Substitutions in an antibody Fv modelled against a SnoaL-like protein

The binder covered a surface of helices and adjoining loops, rich in charged residues, on a SnoaL-like protein from Actinomycetes. All structures and effects described here came from a structural model and are plausible but untested predictions.

Target: MTAVHPNVETLRAVYRDLTCIGDHLDEHAVLHPATRAVDPDAGEVRGAAAVQRWEVDLVDSTDATLVMDVQHITANDHFGAVLGTLRARFGDQEFTEAFCGLWRFRDGRIVEHWENIYDPRRLAAIASADRRSG

Starting binder: VH: EVQLQQSGAEVVRSGASVKLSCTASGFERPPSEVHWVKQRPEKGLEWIGWILSKSKTTYVPKFQGKATMTADTSSNTAYLQLSSLTSEDTAVYYCNAIFYSRRGSENYWGQGTLVTVSA VL: DIVMTQSQKFMSTSVGDRVSITCKASQNVGRRVAWYQQKPGQSPKLMIYSAGRRFTGVPDRFTGSGSGTDFTLTISNMQSEDLADYFCQQSIGDNLTFGAGTKLELK

Predicted structure:
Amino acid sequence: MTAVHPNVETLRAVYRDLTCIGDHLDEHAVLHPATRAVDPDAGEVRGAAAVQRWEVDLVDSTDATLVMDVQHITANDHFGAVLGTLRARFGDQEFTEAFCGLWRFRDGRIVEHWENIYDPRRLAAIASADRRSG
Amino acid sequence: EVQLQQSGAEVVRSGASVKLSCTASGFERPPSEVHWVKQRPEKGLEWIGWILSKSKTTYVPKFQGKATMTADTSSNTAYLQLSSLTSEDTAVYYCNAIFYSRRGSENYWGQGTLVTVSA
Amino acid sequence: DIVMTQSQKFMSTSVGDRVSITCKASQNVGRRVAWYQQKPGQSPKLMIYSAGRRFTGVPDRFTGSGSGTDFTLTISNMQSEDLADYFCQQSIGDNLTFGAGTKLELK
Repeated sequence: MTAVHPNVETLRAVYRDLTCIGDHLDEHAVLHPATRAVDPDAGEVRGAAAVQRWEVDLVDSTDATLVMDVQHITANDHFGAVLGTLRARFGDQEFTEAFCGLWRFRDGRIVEHWENIYDPRRLAAIASADRRSG
Repeated sequence: EVQLQQSGAEVVRSGASVKLSCTASGFERPPSEVHWVKQRPEKGLEWIGWILSKSKTTYVPKFQGKATMTADTSSNTAYLQLSSLTSEDTAVYYCNAIFYSRRGSENYWGQGTLVTVSA
Repeated sequence: DIVMTQSQKFMSTSVGDRVSITCKASQNVGRRVAWYQQKPGQSPKLMIYSAGRRFTGVPDRFTGSGSGTDFTLTISNMQSEDLADYFCQQSIGDNLTFGAGTKLELK
């Protein structure tokens, strides 16, 4: 049994609470949204502040229902992968899908993250339909 | 009552430095992020940078070397130091504190501090 | 840097009017646009985030719309307390940037 890699601990903390990601971001970190292949407006999110706001906005949009059920984490000095199930409610829509998070690290800091989900079209449709009442 | 109080207006000479403060009161915990924003009437709002969790700082490139952000957790005070002041630094400077919550983020602004750089 | 352009520096309006303030990004920013209100002598106040989501406590007469490069803040049934400067802001690039602002004035 080897000791747990620090980047594994970082990913465990991030998936426990996405709003904490900023503690681990490189200044120039880049996030690639899960819907990037199906939504022309889902471009890269560049910079630590922008990535932090992206994750906070995601959490806020689910009205505190977001759960990232992590099944597996692996990481080394340069890369990490997380497999699990995302559960959330967007407005009145229940959403449950398998996800794979891919992560790039440099010196223990997150420099790049790819969000991947089984059905990005379904997520894009739910996200575009989800609006707070009013 | 939650409140961000910024230090008072400053009149400083060109070439000098100034250190502005932003003190949080009425909070049960420290803010998750503190951001600094510069405002000049003709240039609008400019983001300077932010401190995450009181340790990690990120600066917009044009402010690297100009601005230094620090924080003191014992007094819940964030600081912005501006160096080598010129007339371009005459502006109102705001602090903006953000508190993360699973029920939604809280977003507070200080009242702003006017810095006037004299020749 | 991503430039956020608000083509109207001033807009004249009356109480009860429907007002639309536009903002154009120099490149695709998705829905990563916020709107801030600033009254004379006051700090900015977050009104809209993620292009169309109202921040807590913001009246429902404020609506945001758009994605990609073109964004609009609409105030239905304009009230006297809505007279202010309005700034758009993008949060997708390396550097967060604001538009130059649009000031609402009474006719």

Residues were numbered sequentially along each chain, and binder residues are marked heavy or light. Each design was made from and compared with the parent sequence, meaning the best one up to that point.

The first design combined heavy S105L with light R31E/I92P. Heavy S105 had hydrogen-bonded to target D60, and light R31 had grazed target D41. Light I92 had rested against target G43, E44 and V45, with a backbone hydrogen bond to R46. With these substitutions introduced, predicted affinity fell sharply. No reliable complex emerged, so the cause was uncertain, although leucine lacks serine's hydroxyl and proline cannot donate a backbone hydrogen bond.

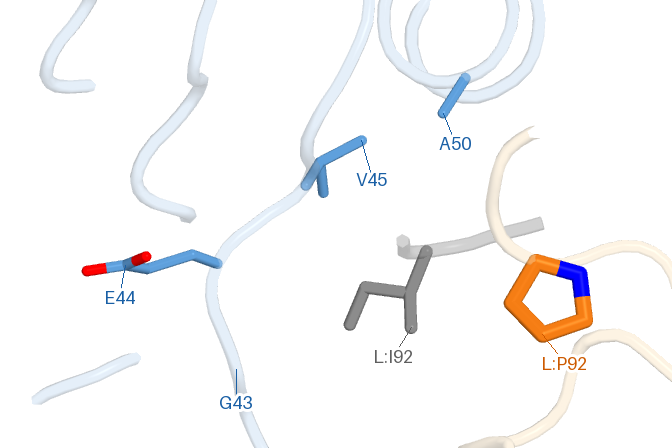
Light I92P near target G43, E44, V45 and A50, with the old side chain gray, the new one orange and target residues blue. Here and below, any dashes link polar atoms that lie close in one sampled model; the description keeps to bonds found in a majority of the models.

Heavy R102P/E106R and light S91Y came next. Heavy R102 had hydrogen-bonded to the backbone of target L66, heavy E106 had no lasting contact, and light S91 had lain against target R53. The predicted verdict for binding was improvement, and this became the parent sequence. Heavy P102 met target D17, while heavy R106 made no stable contact. Light Y91 kept its contact with target R53 and added a hydrogen bond to D57. That bond, or stiffening of CDR-H3 by proline, may have helped.

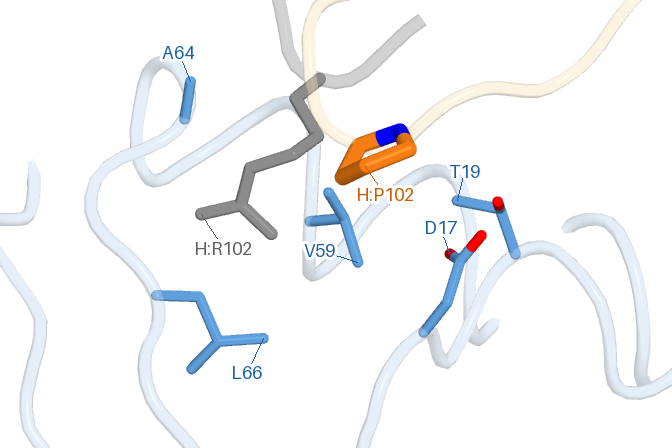
Heavy R102P with target D17, T19, V59, A64 and L66.

Heavy G104L replaced a CDR-H3 glycine that had brushed target D60. Under this substitution, computed affinity moved steeply downward. The binder could not be placed with confidence, suggesting that the loop needed glycine's small size or backbone freedom.

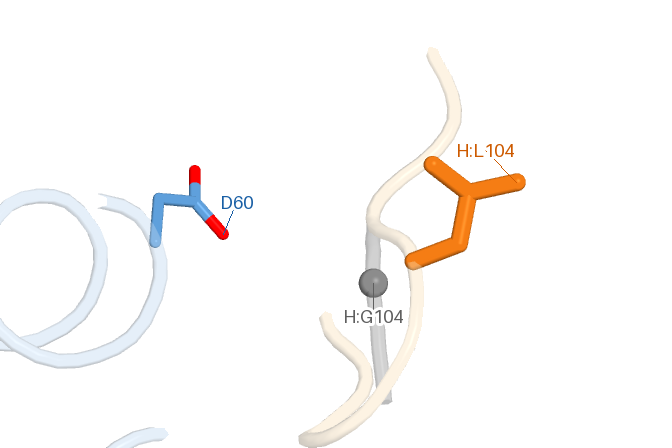
Heavy G104L beside target D60.

Heavy S105Y altered the adjacent serine, which in this parent sequence only skimmed target V56 and D60. Predicted binding deteriorated markedly, and no dependable complex was obtained. Tyrosine retains a hydroxyl, but its ring was probably too bulky here.

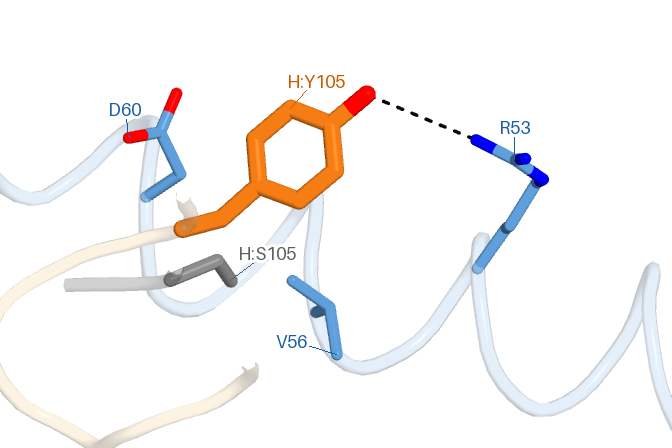
Heavy S105Y with target R53, V56 and D60.

Heavy S53N was joined with light Y91W/I92Y. Heavy S53 had hydrogen-bonded to target D23, light Y91 had engaged target R53 and D57, and light I92 had grazed target E44, V45, R46 and A50. With these introduced, modelled affinity fell greatly. The binder's position was unresolved. Two enlarged neighbours may have crowded CDR-L3, but no substitution could be singled out.

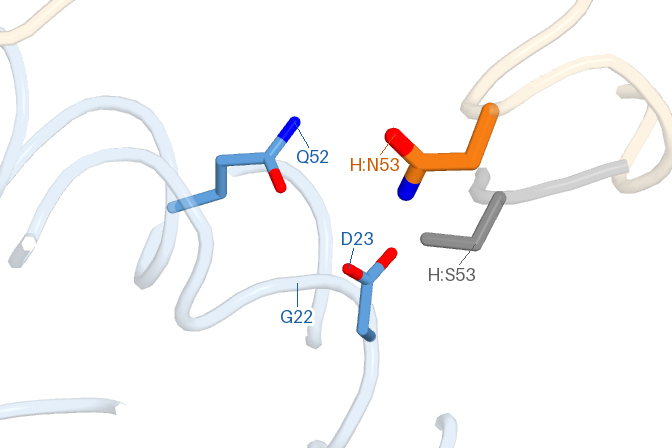
Heavy S53N with target G22, D23 and Q52.

In the design with heavy I98L/S101D and light G52S, heavy I98 had been marginally in contact with target R53 and heavy S101 with target T19, while light G52 had no steady partner. The predicted verdict was a large improvement, and all three were carried forward. Heavy L98 still grazed target R53, heavy D101 grazed target T19 and V59, and light S52 just reached target D130. Elsewhere, light N28 gained a hydrogen bond to target D41. These modest changes did not explain so large a gain.

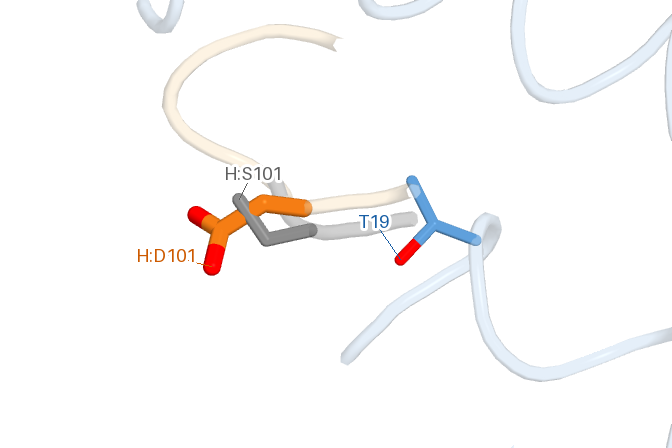
Heavy S101D beside target T19.

Heavy L52F was combined with light Y91F/I92T. Heavy L52 had brushed target Q52, light Y91 had engaged target R53 and D57, and light I92 had skimmed target R46 and A50. Under these substitutions, expected affinity moved far downward. Heavy F52 settled against target G22 and A48, and light T92 made a backbone hydrogen bond with target R46. Light F91 stayed against target R53 but lacked the hydroxyl to bond with D57, a plausible cost. Light Y49 also lost contact with target D60.

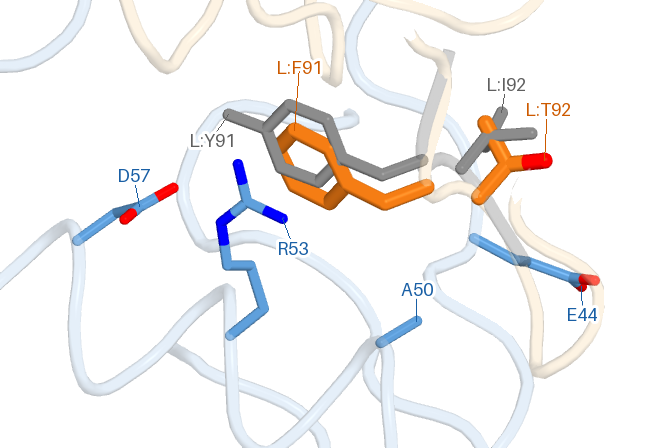
Light Y91F/I92T with target E44, A50, R53 and D57.

Another design carried heavy L52I and light S52T/D94Y. The old residues had all made faint contacts: heavy L52 with target Q52, light S52 with target D130, and light D94 with target R46 through A50. Predicted binding deteriorated severely, and no trustworthy arrangement was found. Tyrosine may have fitted poorly against that stretch of target, although the two newly β-branched side chains could also have contributed.

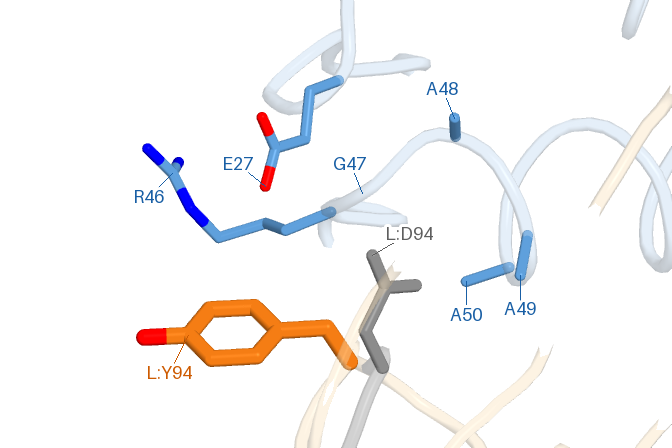
Light D94Y with target E27 and R46 through A50.

Heavy G104L/S105L was paired with light T56Y. Heavy G104 had grazed target D60, heavy S105 now hydrogen-bonded to it through both backbone and side chain, and light T56 had no lasting contact. With these introduced, computed affinity fell steeply, and the complex was poorly defined. This matched the earlier results for larger residues at heavy 104 and 105 and revealed little about light 56.

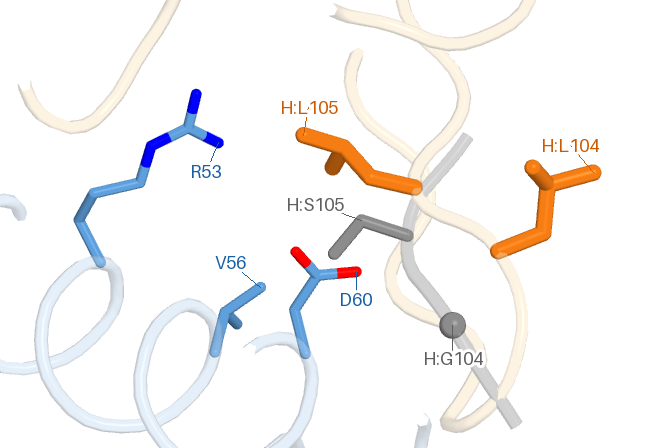
Heavy G104L/S105L with target R53, V56 and D60.

Light R31G/I92Q/L96T followed. Light R31 had by then formed a salt bridge with target D39, light I92 had brushed target R46 and A50, and light L96 had brushed target R53. The predicted verdict was severe impairment. Light G31 and T96 had no stable contacts, while light Q92 hydrogen-bonded to the backbone of target E44. Light T63 and S67 reached target G134 and R131, respectively, and light N28 lost its bond to target D41. Weaker anchoring of CDR-L1 on this acidic loop was a possible cause.

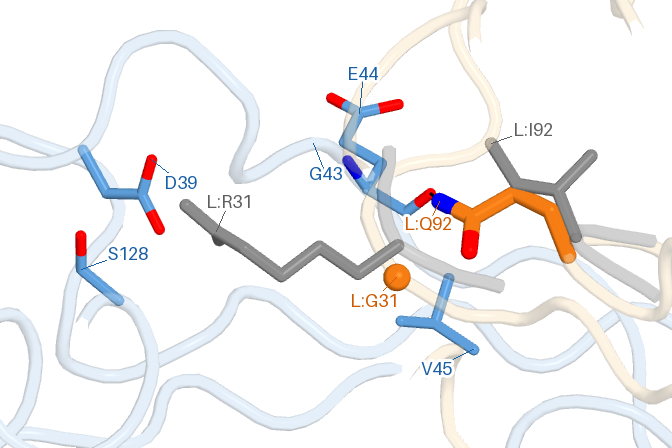
Light R31G/I92Q with target D39, G43, E44, V45 and S128.

Heavy T58G removed a CDR-H2 side chain that had no steady contact with the target. Under this substitution, modelled affinity moved upward, and the glycine was retained. It made no contact either, but light D94 came to rest against target A49. The benefit was presumably indirect, perhaps from added room or flexibility.

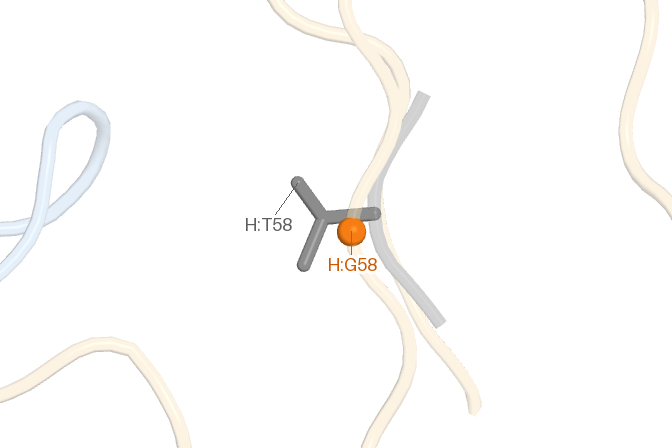
Heavy T58G, with no target residue close enough to be drawn.

Heavy S32N/S53N was combined with light G93N. Heavy S32 had no regular partner, heavy S53 had hydrogen-bonded to target D23, and light G93 had skimmed target R46 and A50. Predicted binding improved, giving a new parent sequence. Heavy N32 made no lasting contact, heavy N53 both bonded to and lay against target D23, and light N93 leaned on target R46. Heavy Y100 gained contact with target T19 and exchanged packing against Q52 for a hydrogen bond, while heavy L52 and P102 lost target A48 and D17, respectively. The fuller contacts of the two interface asparagines may have helped. Heavy S53N had thus probably not caused the earlier loss with light Y91W/I92Y.

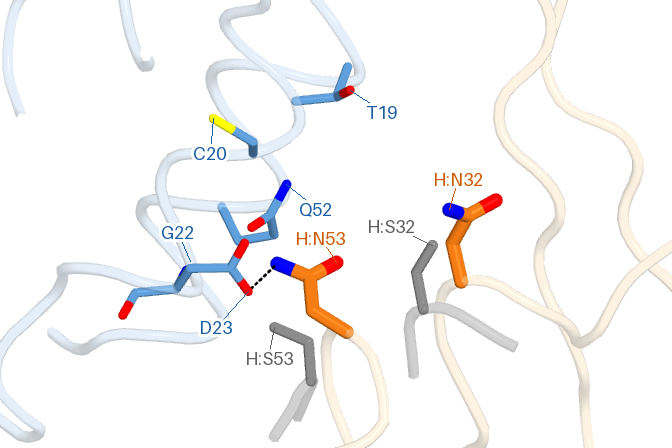
Heavy S32N/S53N with target T19, C20, G22, D23 and Q52.

The reversion heavy N53S was made with light R32E/R53L. Heavy N53 had bonded to target D23, light R32 had lain against target W54 and formed a salt bridge with D57, and light R53 had contacted target S61. With these introduced, expected affinity fell. Heavy S53 only grazed target D23, and light L53 still met target S61. Light E32 stayed against target W54 but placed a negative charge near D57, a likely source of repulsion. Heavy Y100 and the backbone of heavy S105 also lost hydrogen bonds to target Q52 and D60, respectively.

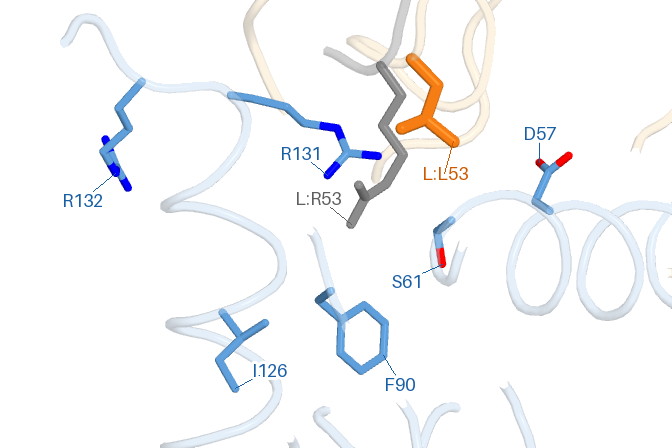
Light R53L with target D57, S61, F90, I126, R131 and R132.

Heavy N53Y/Y100I was joined with light S50G. Heavy N53, heavy Y100 and light S50 had hydrogen-bonded to target D23, Q52 and D57, respectively, and the tyrosine had also covered target T19 and V56. The predicted verdict was impairment. Heavy I100 preserved the contacts with target T19 and V56, but heavy Y53 had no steady partner and light G50 only brushed target D57. The lost hydrogen bonds probably mattered, although their shares could not be separated.

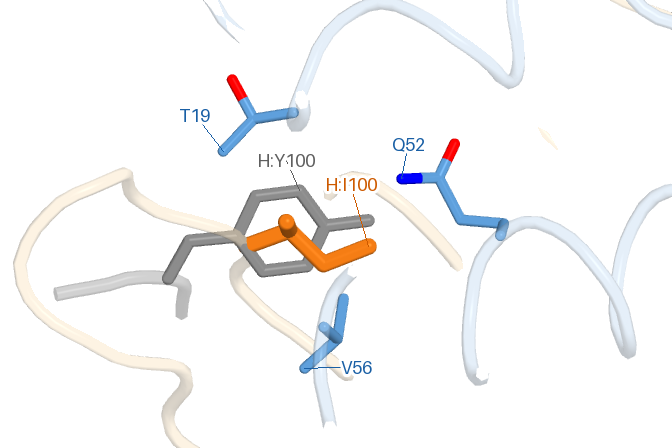
Heavy Y100I with target T19, Q52 and V56.

The best design overall carried heavy S32N/S53N/T58G/I98L/S101D/R102P/E106R and light G52S/S91Y/G93N. Its interface was modelled with confidence, and its predicted binding was far better than that of the starting binder.

Final binder: VH: EVQLQQSGAEVVRSGASVKLSCTASGFERPPNEVHWVKQRPEKGLEWIGWILNKSKTGYVPKFQGKATMTADTSSNTAYLQLSSLTSEDTAVYYCNALFYDPRGSRNYWGQGTLVTVSA VL: DIVMTQSQKFMSTSVGDRVSITCKASQNVGRRVAWYQQKPGQSPKLMIYSASRRFTGVPDRFTGSGSGTDFTLTISNMQSEDLADYFCQQYINDNLTFGAGTKLELK

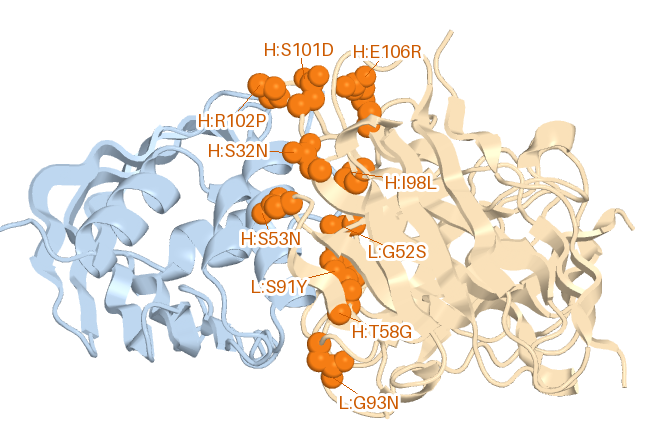
The final complex, with the target pale blue, the binder pale orange and side chains that differ from the start as orange spheres.

Overall, the predictions favored hydrogen-bond donors and positive charges facing the target's aspartates. Target D57 was held by arginine at light 32, serine at light 50 and tyrosine at light 91. Target D39 paired with arginine at light 31, D23 with asparagine at heavy 53, and D60 with serine at heavy 105. Tyrosine at heavy 100 supplied both nonpolar contact and a hydrogen bond, while light I92, N93 and D94 followed target G43 through A50, partly through backbone bonds.

The clearest thing to avoid was bulk at heavy 104 or 105, where glycine and serine were preferred. On the weaker evidence of combined substitutions, the predictions also disfavored acidic residues at light 31 or 32, removal of the donors around target D57, and replacement of light I92 or D94.